# Mutating a minibinder against a nucleotide pyrophosphohydrolase

The starting design is an 84-residue helical minibinder that lies against a nucleotide pyrophosphohydrolase from an Acidobacteriota bacterium, mainly through its first and third helices.

Target sequence: MSLLPLTPPQSSDSNTNWRDLYRAALLELDPSKLAQRVAEAESAVTAKANELFRNGDGNSEESEDLSDALYALQALRSVLKHASTTVDKPNDMEVA

Starting design: DEEDEVDEFFRELKEKAGKLSPKLGDAVDKLVKKAKKAKSKKLKIKLIILIKGFIVKYVANGGDDDLEEALEKAEEEVEEILKE

Backbone model:
């Protein structure tokens, strides 16, 4: 039977959600999909980190894992940037 | 206590690379063997990102024959990270 509650998966207990998204971003090798995986994971990681900070749990084991994940996701953005823009247009600077 | 999870990432990267190209899979296997020497989870994550960038660049270049040069450079980068 179809799902009448079409509420997107958005639960506040996103602990497993951010880890799943992070894992997906770490394992995604398709450059076209990687951008979406990284963006989704960064959003979830940031949201959870803010939640822990507001609750005073900024020194928890989960907080450390979130810091590691954010570092990795930012590094993956650099990978994506190089993969998607192999040849830049330096001529754009001549217009300025 | 999450070392098994990180080692699973290395194994999965190696498997996926091999499905793209046997030469790429062999190259990634060499990088993974070095990367497993890392003494901390944080260093292993850095190395996962490095290996992933190596694979993604290979895919973006359409499997060009620069693989040997890219591997040599990647091995040097792995060695530097392992010194940390």
């Amino acid at each position: 039977m179809s799902l009448l509650p079409l509420t997107p998966p958005q639960s506040s207990d996103s602990n497993t959600n951010w880890r799943d998204l992070y894992r997906a971003a770490l394992l995604e090798l398709d450059p076209s999909k990687l951008a979406q995986r990284v963006a989704e994971a960064e959003s979830a990681v940031t949201a959870k980190a803010n939640e822990l900070f507001r609750n005073g749990d900024g020194n928890s084991e989960e907080s450390e894992d979130l810091s590691d994940a954010l570092y990795a996701l930012q590094a993956l953005r650099s990978v994506l940037k190089h993969a998607s823009t192999t040849v830049d247009k330096p001529n754009d600077m001549e217009v300025a | 206590d999450e070392e098994d999870e990180v080692d699973e990432f290395f194994r999965e990267l190696k498997e996926k690379a091999g499905k793209l190209s046997p030469k790429l899979g062999d190259a990634v296997d060499k990088l993974v063997k070095k990367a497993k020497k890392a003494k901390s989870k944080k260093l292993k994550i850095k190395l996962i990102i490095l290996i992933k960038g190596f694979i993604v660049k290979y895919v973006a270049n359409g499997g060009d024959d620069d693989l040997e040069e890219a591997l040599e450079k990647a091995e040097e980068e792995v060695e530097e990270i392992l010194k940390e």

On the binder's first helix, F9 rests against target R23, L26 and L27, while E5, E8 and E12 form salt bridges with R23. On the third, K41 and K42 pair with target D65 and D68, I49 and V56 meet hydrophobic side chains, and K52 hydrogen-bonds to the target backbone.

Every structure and effect described here comes from computational prediction, and binding has not been measured. Each candidate mutates the working design, meaning the best so far, and is compared with it. Mutations always refer to the binder.

## 1. I45Q

I45Q leaves predicted affinity essentially unchanged and is not kept. The isoleucine only grazes target Y22, D68 and A72, and glutamine settles against D68, suggesting a peripheral site that tolerates a polar group.

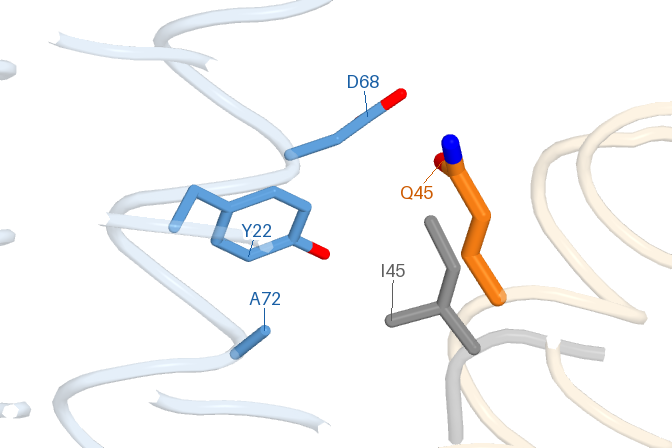
I45Q beside target Y22, D68 and A72, with the old side chain gray, the new one orange and target residues blue. Here and below, any dashes link polar atoms that lie close in one sampled model; the text counts only contacts that most of the models share.

## 2. E12K

With E12K, predicted affinity is lower. The glutamate pairs with target R23 and touches L27, whereas the lysine variant cannot be placed reliably. Bringing a positive charge to the arginine probably turns attraction into repulsion.

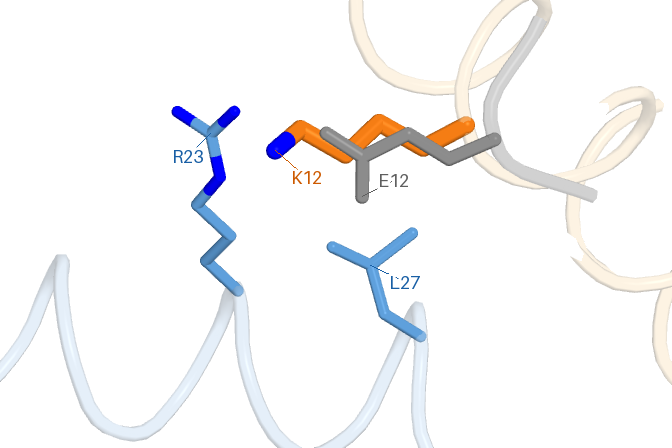
E12K with target R23 and L27.

## 3. D65M

D65M gives a predicted gain and enters the working design. Neither side chain at this binder loop position makes lasting contact with the target. Elsewhere, binder E8 loses its salt bridge to target R23, and binder E2 approaches the like-charged target D65. These contacts do not explain the gain.

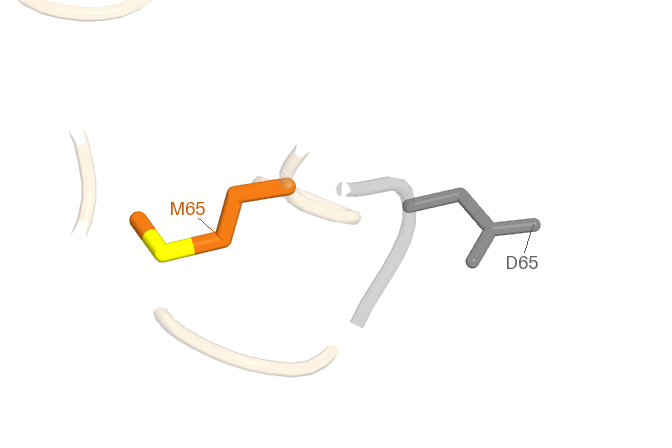
D65M, with no target residue near enough to draw.

## 4. I49R

Predicted affinity decreases sharply with I49R. Isoleucine sits against target A72, A75 and L76, but with arginine no dependable binding arrangement emerges. This nonpolar patch probably offers neither room for the long side chain nor compensation for burying its charge.

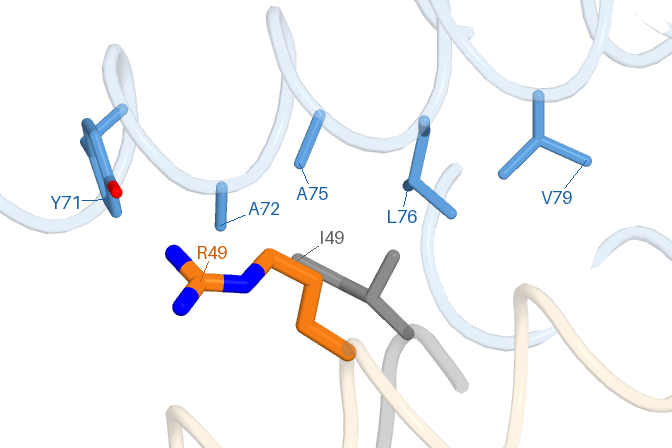
I49R with target Y71, A72, A75, L76 and V79.

## 5. K52N/K57M/A70S

K52N/K57M/A70S raises predicted affinity, and all three mutations are carried forward. The shorter N52 keeps the lysine's hydrogen bonding to the backbone of target L26 and E28, though not A25, and still touches L76. M57 reaches target H82 and A83, which K57 did not, while position 70 stays out of contact. Binder I48 and V56 also pick up target L26 and L29, respectively. Burying less charge and adding nonpolar contact could both help, but their contributions cannot be separated.

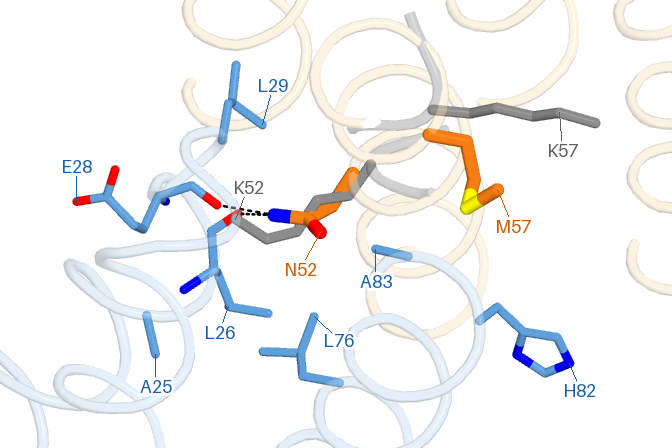
K52N and K57M with target A25, L26, E28, L29, L76, H82 and A83.

## 6. F9Y/E12S/K42P

The result of F9Y/E12S/K42P is a predicted loss. Y9 gains a hydrogen bond to target R23 but leaves L26, and S12 scarcely reaches L27. P42 gives up the lysine's contact with target D68 and its salt bridge, now to E64, and may also disturb the helix. Any of these could contribute.

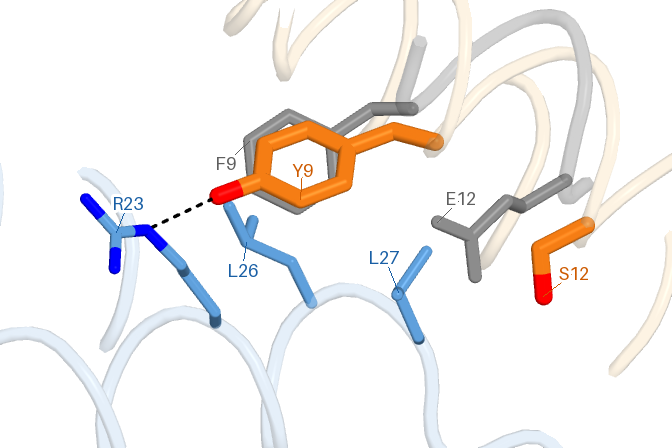
F9Y and E12S with target R23, L26 and L27.

## 7. E5T

E5T makes no appreciable difference to predicted affinity and is set aside. By now E5 only brushes target R23, so threonine, which makes no steady contact, probably has little to lose.

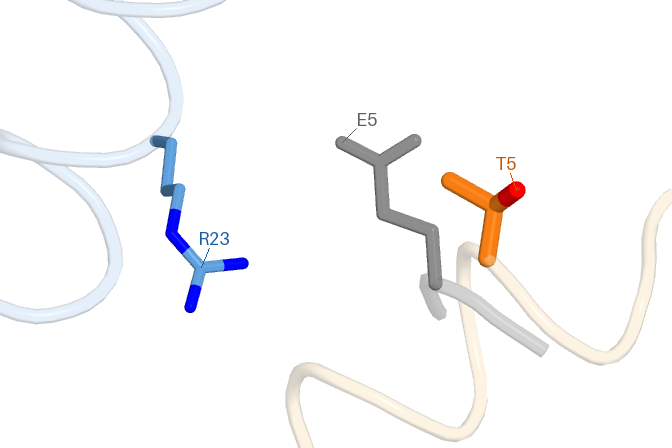
E5T with target R23.

## 8. I49P

Predicted affinity holds level with I49P, which is not adopted. Isoleucine at this stage touches target A72 and A75, and proline adds L76, while binder K42 slips off target D68. The compact nonpolar ring may suit the patch well enough to offset proline's usual cost in a helix.

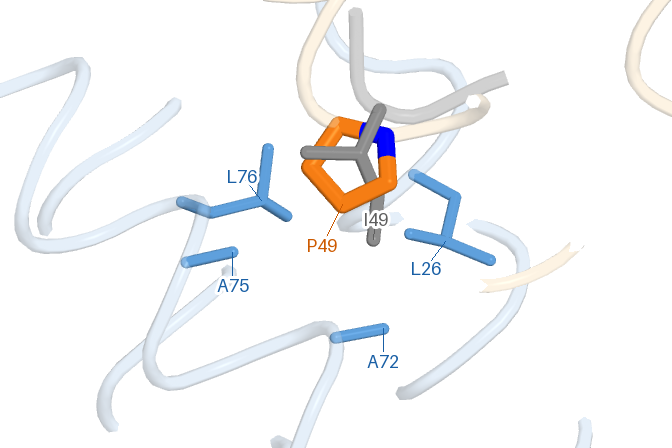
I49P with target L26, A72, A75 and L76.

## 9. I49V

Predicted affinity increases with I49V, and the working design takes the valine. Although a carbon smaller than isoleucine, it keeps target A72 and A75 and adds L76. Proline makes the same contacts without a gain, so valine's advantage may lie in fitting closely while preserving the helix's backbone hydrogen bonding.

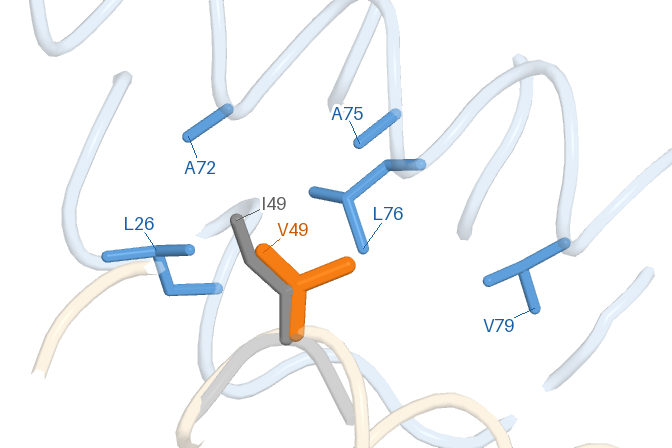
I49V with target L26, A72, A75, L76 and V79.

## 10. D1S/F9W/N61S

For D1S/F9W/N61S, predicted affinity is higher, and the set joins the working design. W9 retains the phenylalanine's contacts with target R23, L26 and L27 and extends to Y22. Binder positions 1 and 61 have no steady contact before or after. The broader aromatic ring is a plausible source of the gain, although it is never tested alone.

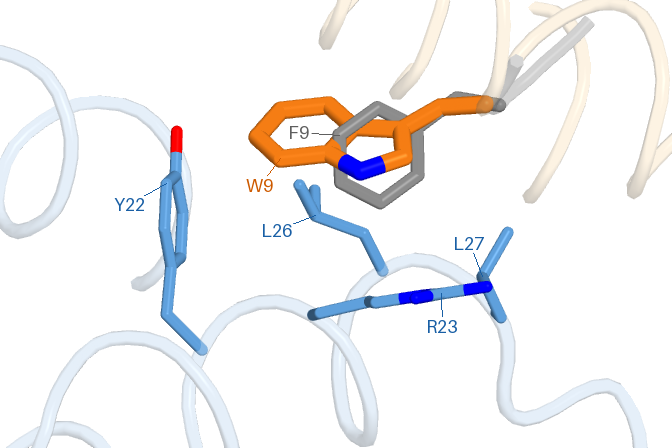
F9W with target Y22, R23, L26 and L27.

## 11. K41I

K41I brings neither a predicted gain nor a loss, so the lysine stays. Its salt bridge to target D65 disappears, and isoleucine makes no replacement contact. The ion pair seems to be worth little, as is common where water competes for charged groups.

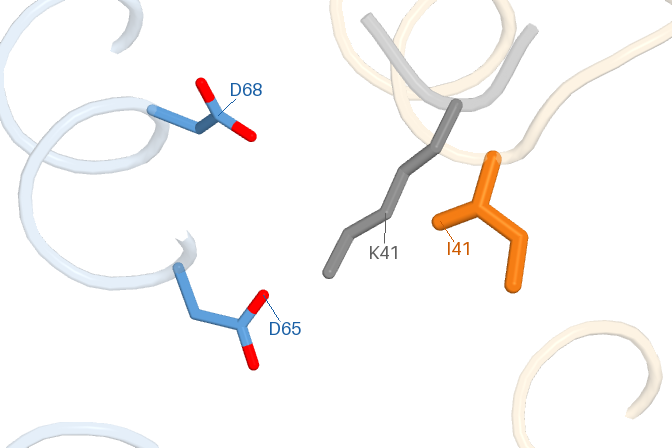
K41I with target D65 and D68.

## 12. V56L

V56L lowers predicted affinity. Valine touches target L29, P31 and V79; leucine gives up L29 and extends to L34, L80 and A83. Wider contact need not mean a better fit, and the longer side chain may crowd a space that valine already fills.

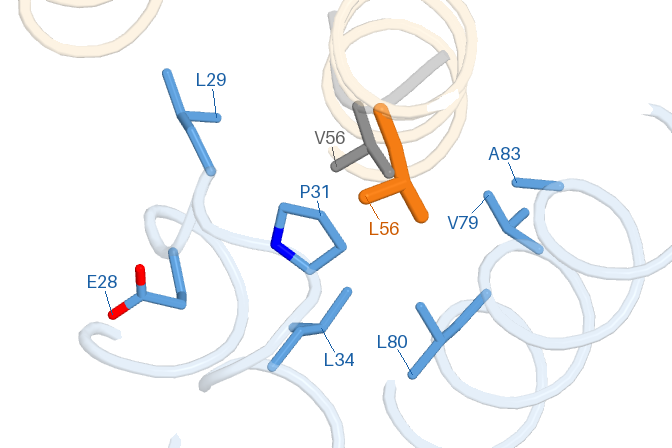
V56L with target E28, L29, P31, L34, V79, L80 and A83.

## 13. L13Q/V56R/M57K

A large predicted loss follows L13Q/V56R/M57K. Q13 retains little of the leucine's contact with target L27, and K57 abandons H82 and A83. R56 leaves target P31 and V79 and hydrogen-bonds to the E28 backbone, while binder N52 loses both that bond and its contact with L76. Putting polar groups in place of nonpolar ones probably undermines the interface, though no single mutation can be blamed.

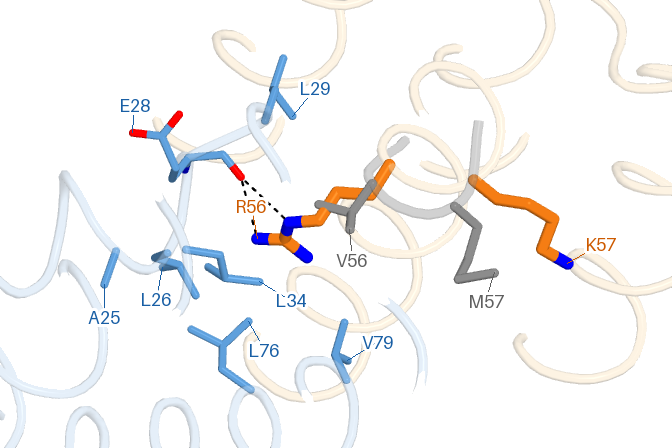
V56R and M57K with target A25, L26, E28, L29, L34, L76 and V79.

## 14. K16V/N52I/I55V

With K16V/N52I/I55V, predicted affinity is much lower. Both new valines still touch target L29. I52 lies against target L26, L29 and L76, but its side chain cannot make the asparagine's hydrogen bonds, and binder I48, V49 and V56 each lose some contact. Leaving the target backbone without a polar partner is a likely cause, although the valines may share responsibility.

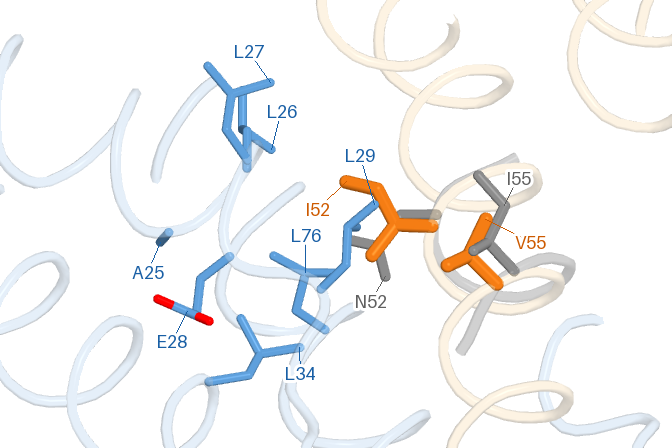
N52I and I55V with target A25, L26, L27, E28, L29, L34 and L76.

## 15. L20K/I48V/K83N

L20K/I48V/K83N leaves predicted affinity about where it was, and none of the mutations is retained. K20 newly touches target L29, V48 meets L26 as isoleucine did, and binder position 83 remains out of contact. The changes may be individually mild or may cancel.

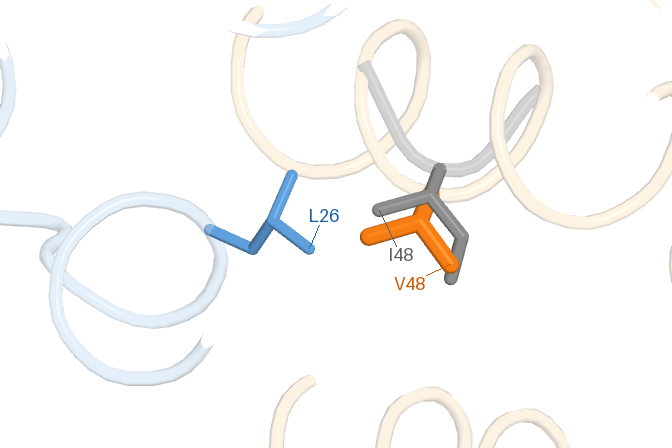
I48V with target L26.

## 16. L13H/I45Y/N52F

L13H/I45Y/N52F causes a steep predicted loss. With no reliable placement of the binder, the new contacts are unknown. The mutations replace a leucine touching target L27, a peripheral isoleucine and the asparagine bonded to the target backbone. Phenylalanine is suspect, being bulky and unable to supply those bonds, but its effect is not isolated.

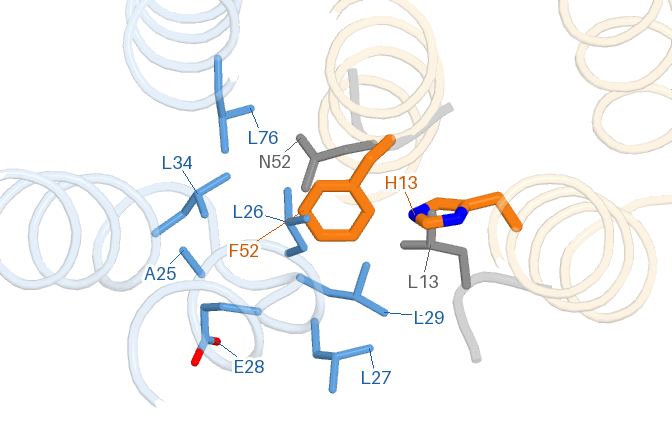
N52F and L13H with target A25, L26, L27, E28, L29, L34 and L76.

## 17. N52Y

Predicted affinity decreases greatly with N52Y alone. Tyrosine hydrogen-bonds to the backbone of target E28 and reaches L29, L34 and V79, but the bond to L26 is gone. Binder I48, V56 and M57 lose target L26, L29 and A83, respectively, suggesting that the ring displaces its neighbors.

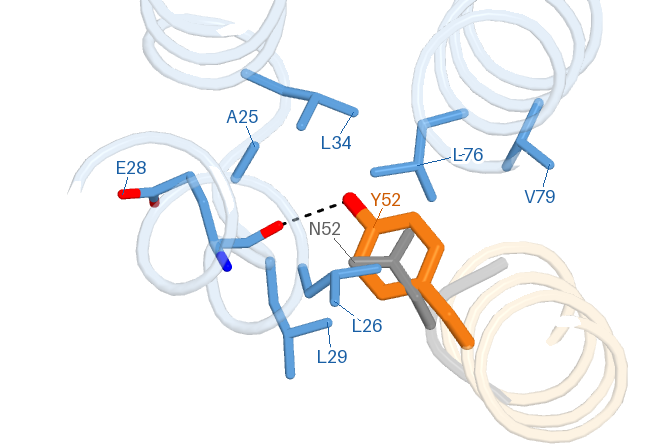
N52Y with target A25, L26, E28, L29, L34, L76 and V79.

## 18. E12D/K46I/V59I

E12D/K46I/V59I produces a predicted loss. D12 still touches target L27 but lacks the glutamate's salt bridge to R23. I46 sits more firmly on target Y71 than lysine did, and I59 adds L29 to the valine's contact with P31. Aspartate may be too short for the ion pair, consistent with the E12K result, although either isoleucine could also be at fault.

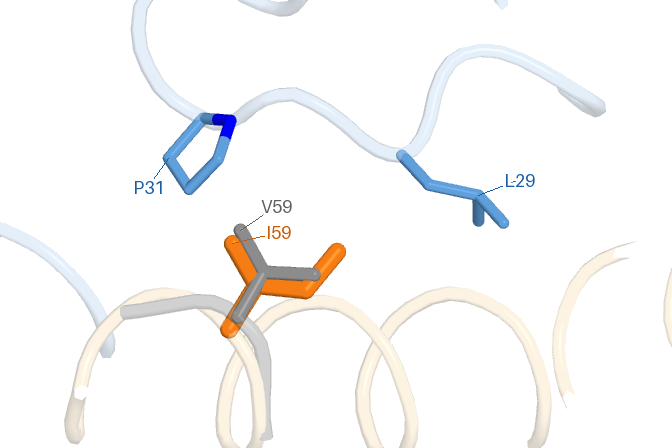
V59I with target L29 and P31.

## 19. N52W

N52W makes predicted affinity far lower. Tryptophan hydrogen-bonds to the backbone of target A25 and E28, losing the bond to L26, and spreads onto L34, V79 and L80. Binder V56 shifts from target L29, P31 and V79 to L34. As with tyrosine, a bulky ring appears to make its contacts at the expense of the surrounding fit.

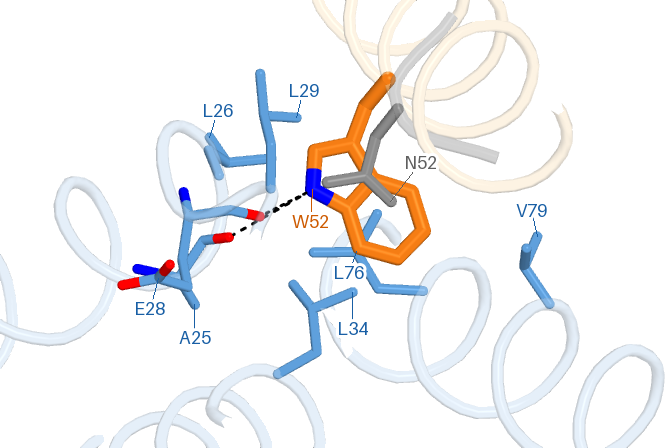
N52W with target A25, L26, E28, L29, L34, L76 and V79.

## The final design and what the target favors

The best design overall is candidate 10, which carries D1S/F9W/I49V/K52N/K57M/N61S/D65M/A70S. Its predicted affinity is far higher than that of the starting design, and its interface is modelled with confidence.

Final design: SEEDEVDEWFRELKEKAGKLSPKLGDAVDKLVKKAKKAKSKKLKIKLIVLINGFIVMYVASGGDMDLEESLEKAEEEVEEILKE

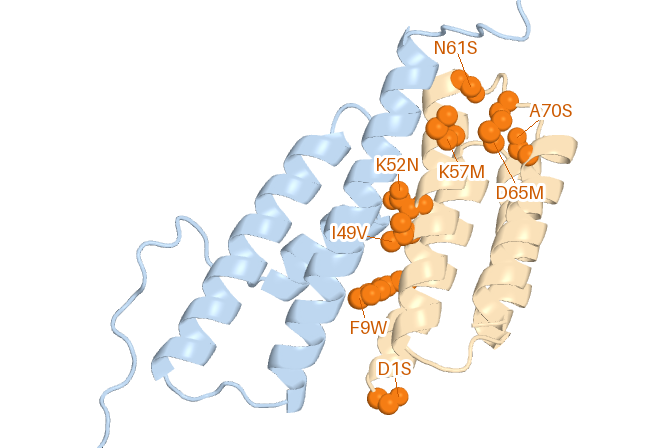
The final complex, with the target pale blue, the binder pale orange and side chains that differ from the start shown as orange spheres.

The predictions favor a closely fitted nonpolar interface around a compact polar contact. On the binder's third helix, position 49 does best with valine against target A72, A75 and L76, and position 56 prefers valine to leucine against L29, P31 and V79. Between them, position 52 suits asparagine, which hydrogen-bonds to the backbone of target L26 and E28. On the first helix, glutamate at 12 pairs with target R23. Tryptophan at 9, covering target Y22, R23, L26 and L27, and methionine at 57, against H82 and A83, also appear useful, although they, like N52, arrive alongside other mutations. Binder positions 5, 41 and 45 tolerate the substitutions tried.

The predictions argue against positive charge at binder positions 12 and 49, larger side chains at 56, and aromatic rings or the loss of backbone hydrogen bonding at 52. On this surface, they favor side chains sized to the available space over those that simply touch more of the target.